# Mutating a minibinder against a death-on-curing family toxin

The target was a bacterial death-on-curing family toxin from a type II toxin-antitoxin system.

Target sequence: MIGLTEAHVIMIHDDVINSNELQGLASDKSLASCIDRIDKRIDYALIGDVYHLAACYAAFIAQAHAFNDANKRTAFAAMDMILALNGIELEYDPVIAGDMIISIVTGQVDENDLAAWLRKQ

Starting binder: MREAYERIRRRLREEEGFSEEELRRADVFFAVFEAVSGLVEELDPERLERVAPHLQDYVFVANWR

Predicted structure:
């Protein structure tokens, strides 16, 4: 399974954020720790498939709030990139995927729910 | 890989009507995709063509609230 580094997630974030929004990393959060949690799950064989991996990136980035702004957009874009890098030919409704990510932040669903939804698409 | 992306980029401009700003966002998607693909495995150039819908979703994410 192909993942993303912290540097790649920052590149995505800096592209999807608007210039009038608050740039950069939040002072009290660690993106590196967020990415490390995912890498450890891969190392311990706790990621079942690519859909689960993509959902972990979406959920962990959105919940970590490691950026000042654009955390949910970055989470979506990272998930989408993971699916593409791992060769998943999936056509999903991006509005519904975005709503799922919002629901993860509010605690209504988790990354397992998002992975299950991706598999049905 | 680059030739496959140039075909996709031309389609986005000509068929989907992407602005220069949207095409610049697509270029970032490709840059990340190419960089990661080159580090972990050699990927067949046609993979990018098969996953082009993800590139389009990436470009529109900036309009998402």
């Amino acid at each position: 399974m192909i993942g993303l580094t912290e540097a790649h997630v920052i590149m995505i974030h800096d592209d999807v954020i608007n210039s009038n929004e608050l740039q950069g990393l939040a002072s009290d959060k660690s993106l590196a720790s967020c990415i490390d949690r995912i890498d450890k799950r891969i190392d311990y064989a706790l990621i079942g498939d690519v859909y689960h991996l993509a959902a972990c990136y979406a959920a962990f980035i959105a919940q970590a709030h490691a950026f000042n702004d654009a955390n949910k957009r970055t989470a979506f874009a990272a998930m989408d990139m993971i699916l593409a890098l791992n060769g998943i030919e999936l056509e999903y409704d991006p509005v519904i995927a975005g709503d799922m990510i919002i629901s993860i932040v509010t605690g209504q669903v988790d990354e397992n729910d998002l992975a299950a939804w991706l598999r049905k698409q | 890989m680059r030739e496959a992306y140039e075909r996709i980029r031309r389609r986005l401009r000509e068929e989907e009507g992407f602005s220069e700003e949207e095409l610049r966002r697509a270029d970032v998607f490709f840059a990340v995709f190419e960089a990661v693909s080159g580090l972990v495995e050699e990927l067949d150039p046609e993979r990018l063509e098969r996953v082009a819908p993800h590139l389009q979703d990436y470009v529109f994410v900036a309009n998402w609230r």

All structures and binding outcomes here were computed, and none was measured.

## Trial 1: F29Y, V36I, V61L

Here's the deal with the F29Y/V36I/V61L variant: it was predicted to bind far worse than the starting design, which remained the reference. Originally, binder F29 lay against target M81, V36 against target H8 and L85, and V61 against target F76. These conservative-looking mutations left no reliable binding geometry, and none could be blamed individually.

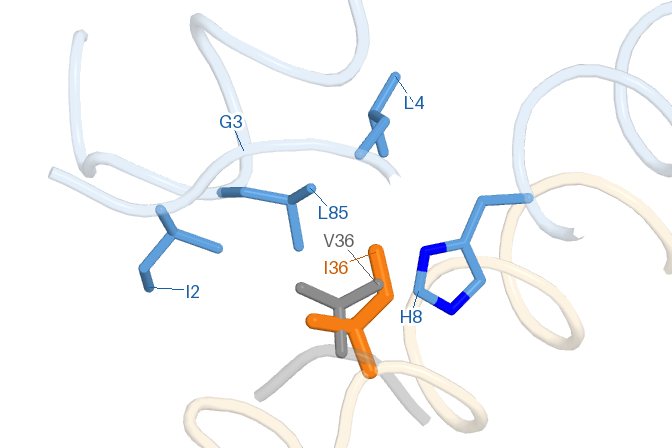
V36I near target H8 and L85, with the old side chain gray, the new one orange and target residues blue. The close-ups each come from a single predicted structure, whose polar contacts are dashed; a bond that most other predictions lack is treated as absent in the text.

## Trial 2: V51M

The V51M variant was a weaker predicted binder than the reference. In binder helix 3, valine had rested on target A84 and G87, whereas methionine found no lasting partner. A compact side chain probably fitted better against such small residues.

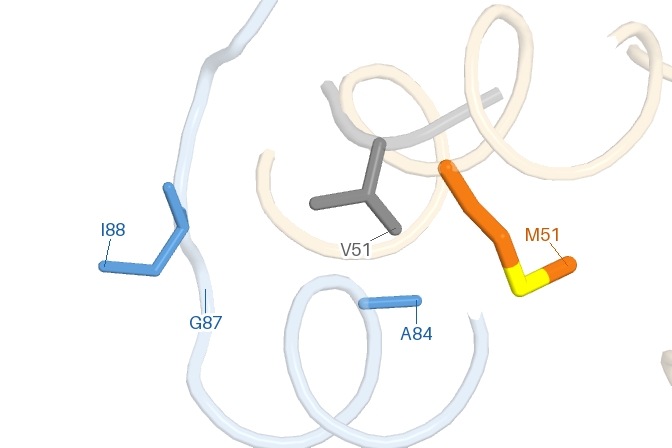
V51M beside target A84, G87 and I88.

## Trial 3: V61E

Engagement of the target by the V61E variant waned sharply in the prediction. Binder V61, on helix 3, had touched target F76, and the mutant could not be placed reliably. Burying a carboxylate against that aromatic ring was probably costly.

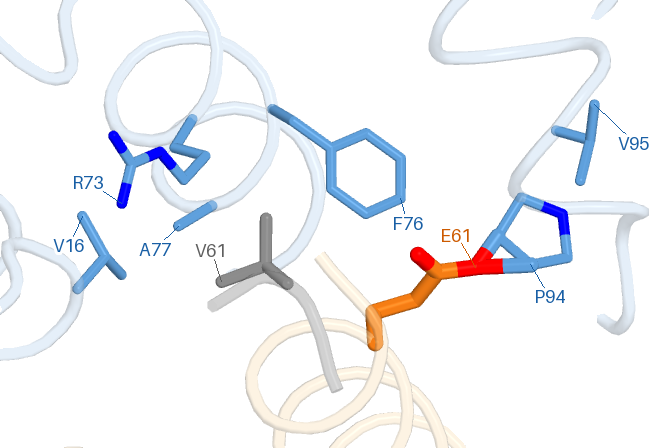
V61E near target R73, F76 and A77.

## Trial 4: F29Y, R47Y, P53I

Carrying F29Y, R47Y and P53I, the binder was impaired in predicted binding relative to the reference. Y29 kept target M81 and added a hydrogen bond to target D80. Y47 traded arginine's hydrogen bond to the target L85 backbone for one to the I88 backbone, while I53 touched target E91 as proline had. Packing of binder V32 on target H8 and binder V51 on target A84 disappeared, but the contacts did not clearly explain the decline.

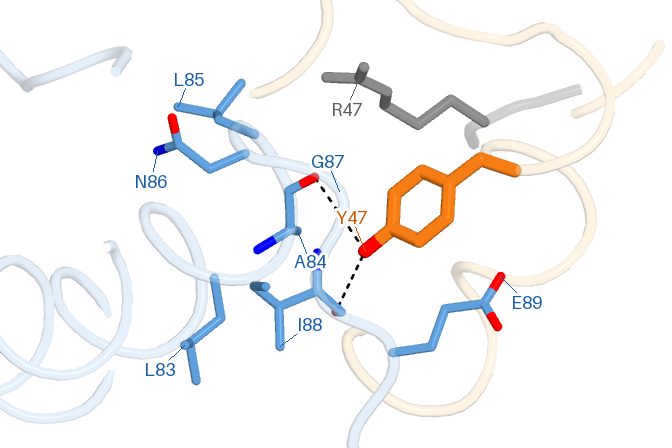
R47Y alongside target L85, G87, I88 and E89.

## Trial 5: S37W, Y58R, A62V

The calculations indicated that S37W, Y58R and A62V together strongly disfavored complex formation. Binder S37 and A62 had only grazed the target, but Y58 had nestled against target I12, V16 and A77 and hydrogen-bonded to D15. No dependable complex emerged. Replacing that ring with a charge was a plausible cause, as was added bulk at the other sites.

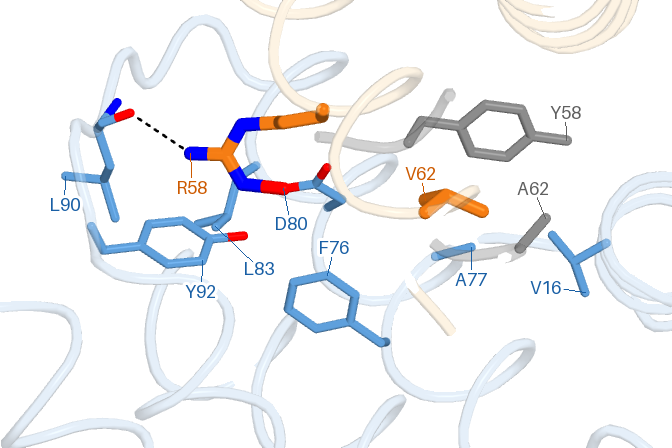
Y58R and A62V near target V16, F76, A77 and D80.

## Trial 6: V36E, R47E, R50M

As for the V36E/R47E/R50M variant, it was predicted to bind far worse, with no trustworthy placement. V36E put a charge where valine had met target H8 and L85. R47E removed the side chain that hydrogen-bonded to the target L85 backbone, and R50M removed the salt-bridge partner of target E89. Any of these could have contributed.

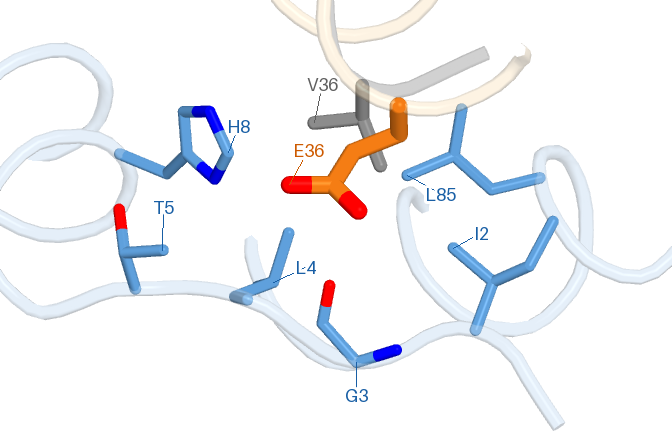
V36E near target I2, H8 and L85.

## Trial 7: V51R

The V51R variant was modelled as a weaker binder than the reference. Arginine retained contact with target A84 and G87 and hydrogen-bonded to the A84 backbone. However, binder R47 lost its bond to target L85, and binder F33 left target M81. As with methionine, a long side chain seemed to fit poorly here.

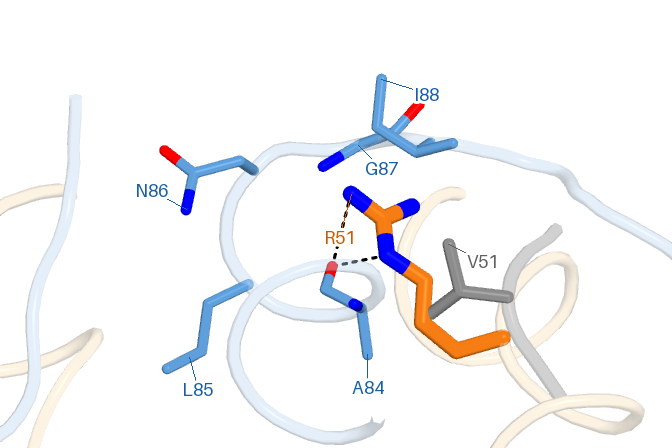
V51R beside target A84, L85 and G87.

## Trial 8: F29V

With F29V, predicted engagement of the target waned. The phenylalanine, in binder helix 2, had leaned on target M81, and the mutant's position on the target was uncertain. Aromatic rings pack well against methionine, and valine may have been too short to substitute.

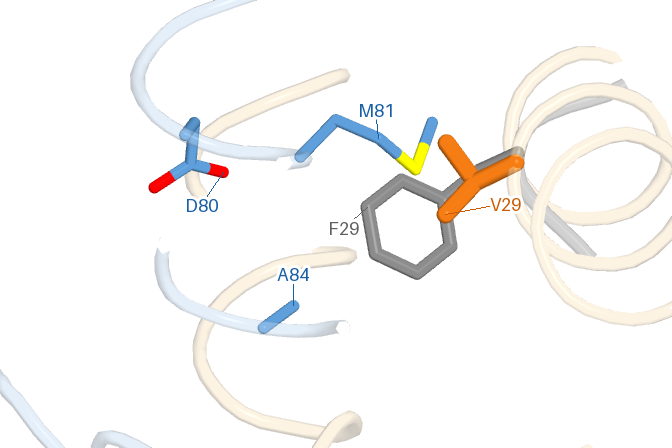
F29V near target D80, M81 and A84.

## Trial 9: R47K

Carrying R47K, the binder had poorer computed binding than the reference. Arginine, on helix 3, had hydrogen-bonded to the target L85 backbone and touched G87, while lysine held no consistent contact. Since the charge was preserved, arginine's reach and hydrogen-bonding geometry probably mattered.

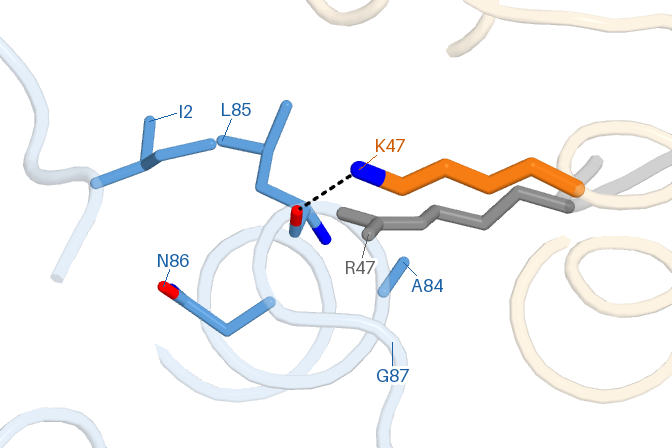
R47K near target L85, N86 and G87.

## Trial 10: H54Y, D57T, V61A

The calculations indicated that H54Y, D57T and V61A together strongly favored complex formation. All three helix 3 mutations were carried into the new reference.

Binder D57 had touched target F76 and P94 but sat near the like-charged D80. Threonine instead hydrogen-bonded to target D80 and contacted Y92, plausibly turning repulsion into attraction. Binder H54 had hydrogen-bonded to target D80 and the I88 backbone, whereas tyrosine lay along target E89, L90 and E91. The smaller A61 kept target F76 and also met A77, perhaps allowing a closer approach. Elsewhere, binder L43 gained target L85, and binder F33 lost target M81 and A84. No mutation was tested alone, so the credit belonged to the set.

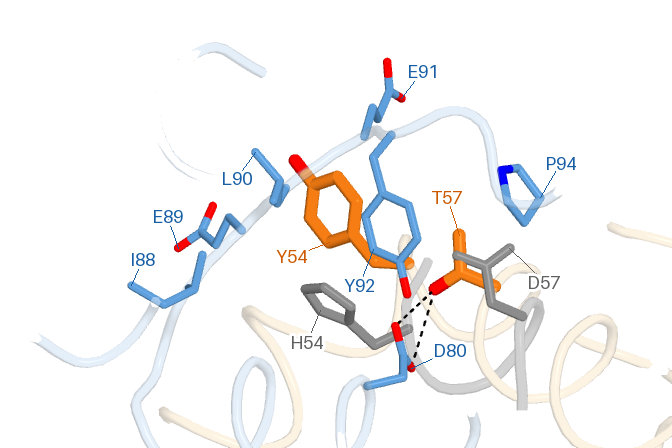
H54Y and D57T near target D80, E89, L90, E91 and Y92.

## Trial 11: V36L

Here's how V36L went: it was predicted to bind worse than the new reference. Leucine, in binder helix 2, touched target H8 and L85 just as valine had, and binder V32 regained target H8. The contacts did not explain the loss, though crowding was possible.

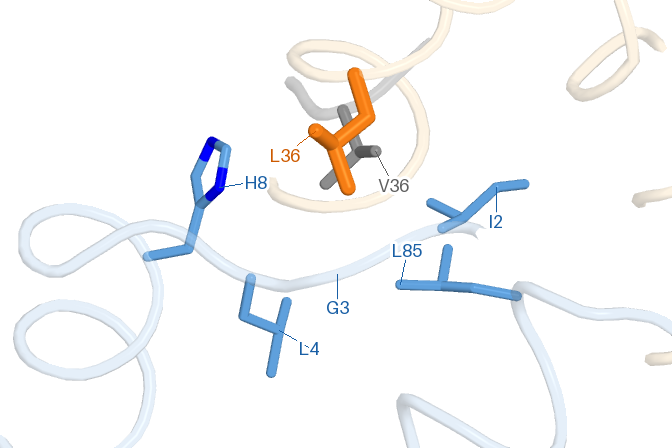
V36L beside target H8 and L85.

## Trial 12: L43F

The L43F variant was a weaker predicted binder than the reference. From a binder loop, leucine had spanned target I2 and L85, but phenylalanine reached only I2. Packing shifted elsewhere too, with binder F29 and V51 losing target A84 as binder F33 gained it. The flat ring may have matched this hydrophobic patch less well.

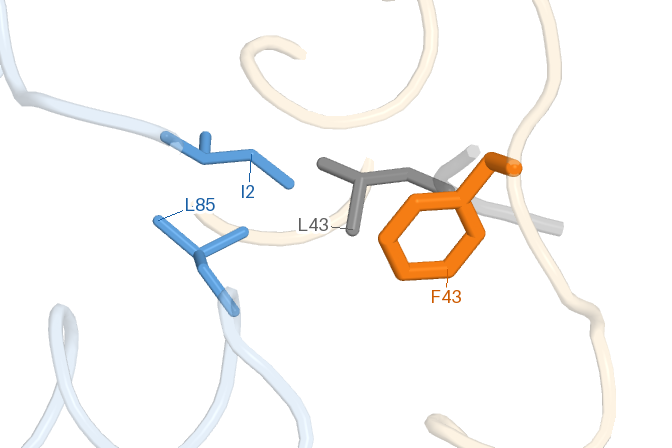
L43F with target I2 and L85.

## Trial 13: R24H, V51Y, A61Y

Engagement of the target by the R24H/V51Y/A61Y variant fell steeply in the prediction. H24 lost arginine's salt bridge to target D15, and Y51 lost valine's contact with target A84. Y61 still touched target F76, but the hydrogen bonds from binder T57 and the Y58 backbone to target D80 vanished. The bulky tyrosines may have displaced helix 3, although their effects could not be separated from that of R24H.

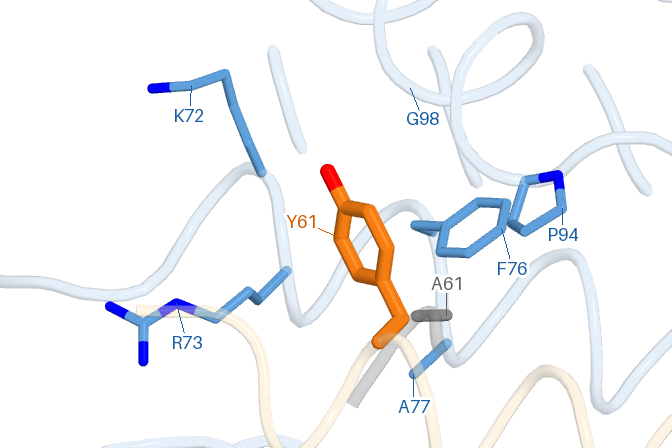
A61Y near target R73, F76 and A77.

## Trial 14: R24K, F29A, T57Y

Carrying R24K, F29A and T57Y, the binder was severely impaired in predicted binding. In the reference, binder R24 paired with target D15, F29 covered target M81 and A84, and T57 hydrogen-bonded to target D80. Lysine kept the charge, so the lost ring at 29 or added bulk at 57 seemed likelier causes, but there was no reliable complex to inspect.

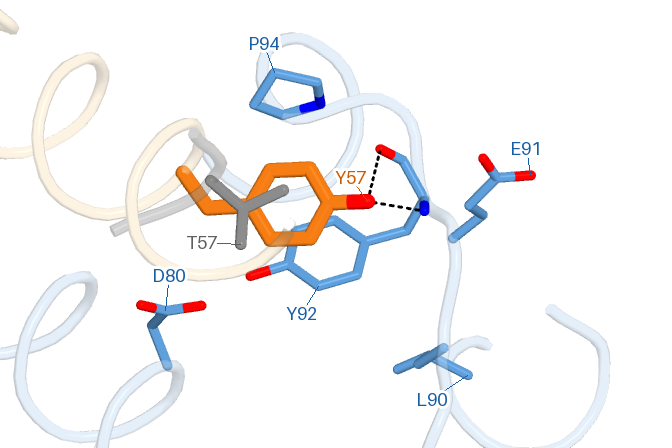
T57Y near target D80, Y92 and P94.

## Trial 15: V36A

The calculations indicated that V36A favored complex formation, and this variant became the reference. Alanine kept target L85 but gave up H8. Binder V32 gained target I12 and binder F33 recovered target M81 and A84, while some other packing lapsed, including binder V40 on target I2. A smaller side chain may have let helix 2 settle better, consistent with the decline for leucine. Still, the same gains had accompanied L43F, so they were not a full explanation.

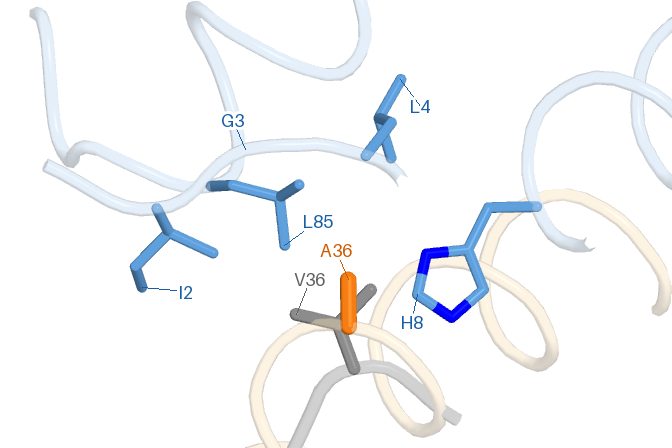
V36A near target I2, H8 and L85.

## Trial 16: F33Y

Here's the deal with the F33Y variant: it was predicted to bind worse than the reference. On binder helix 2, either ring contacted target M81, A84 and L85, so the contacts offered no explanation. The added hydroxyl may have been costly to bury in that nonpolar patch.

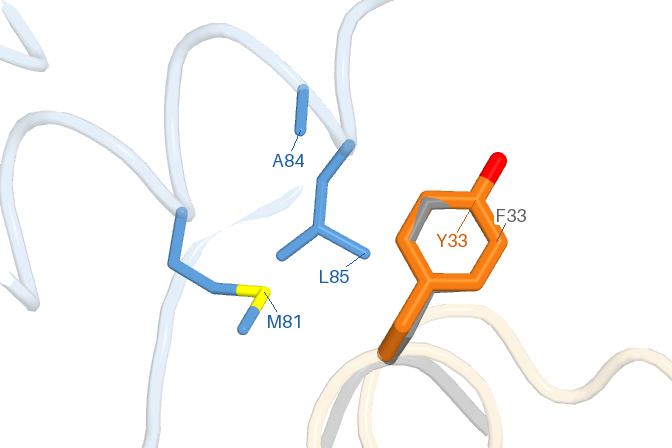
F33Y beside target M81, A84 and L85.

## What this target wants from a binder

The best design came from trial 15. It carried V36A, H54Y, D57T and V61A, and was predicted to bind far better than the start, with a confidently modelled interface.

Final binder: MREAYERIRRRLREEEGFSEEELRRADVFFAVFEAASGLVEELDPERLERVAPYLQTYVFAANWR

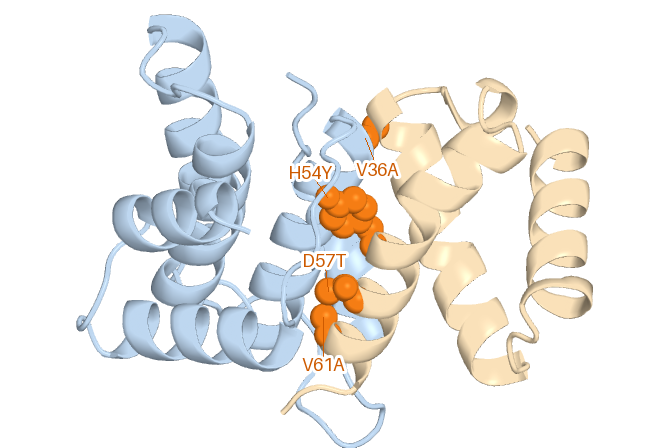
The whole final complex, with the target pale blue, the binder pale orange and the mutated side chains as orange spheres.

On binder helix 2, the predictions favored a hydrophobic face: F29, V32 and F33 against target M11, I12, M81, A84 and L85, with a small alanine at 36. Arginines supplied salt bridges, from binder R24 and R25 to target D15 and from R50 on helix 3 to target E89.

On helix 3, they favored the combination of aromatic Y54, small neutral T57 and tiny A61. In the final model, Y54 lay against target D80, L83, A84 and Y92 and hydrogen-bonded to the I88 and L90 backbones. Binder Y58 hydrogen-bonded to target D15, while binder F60 and loop residue W64 packed around target F76.

The predictions argued against long side chains at binder position 51, leucine at 36, glutamate at 61, shrinking F29 and, less certainly, an acid beside target D80. Even the mild swaps F33Y, L43F and R47K weakened predicted binding, and a new hydrogen bond was no guarantee of improvement.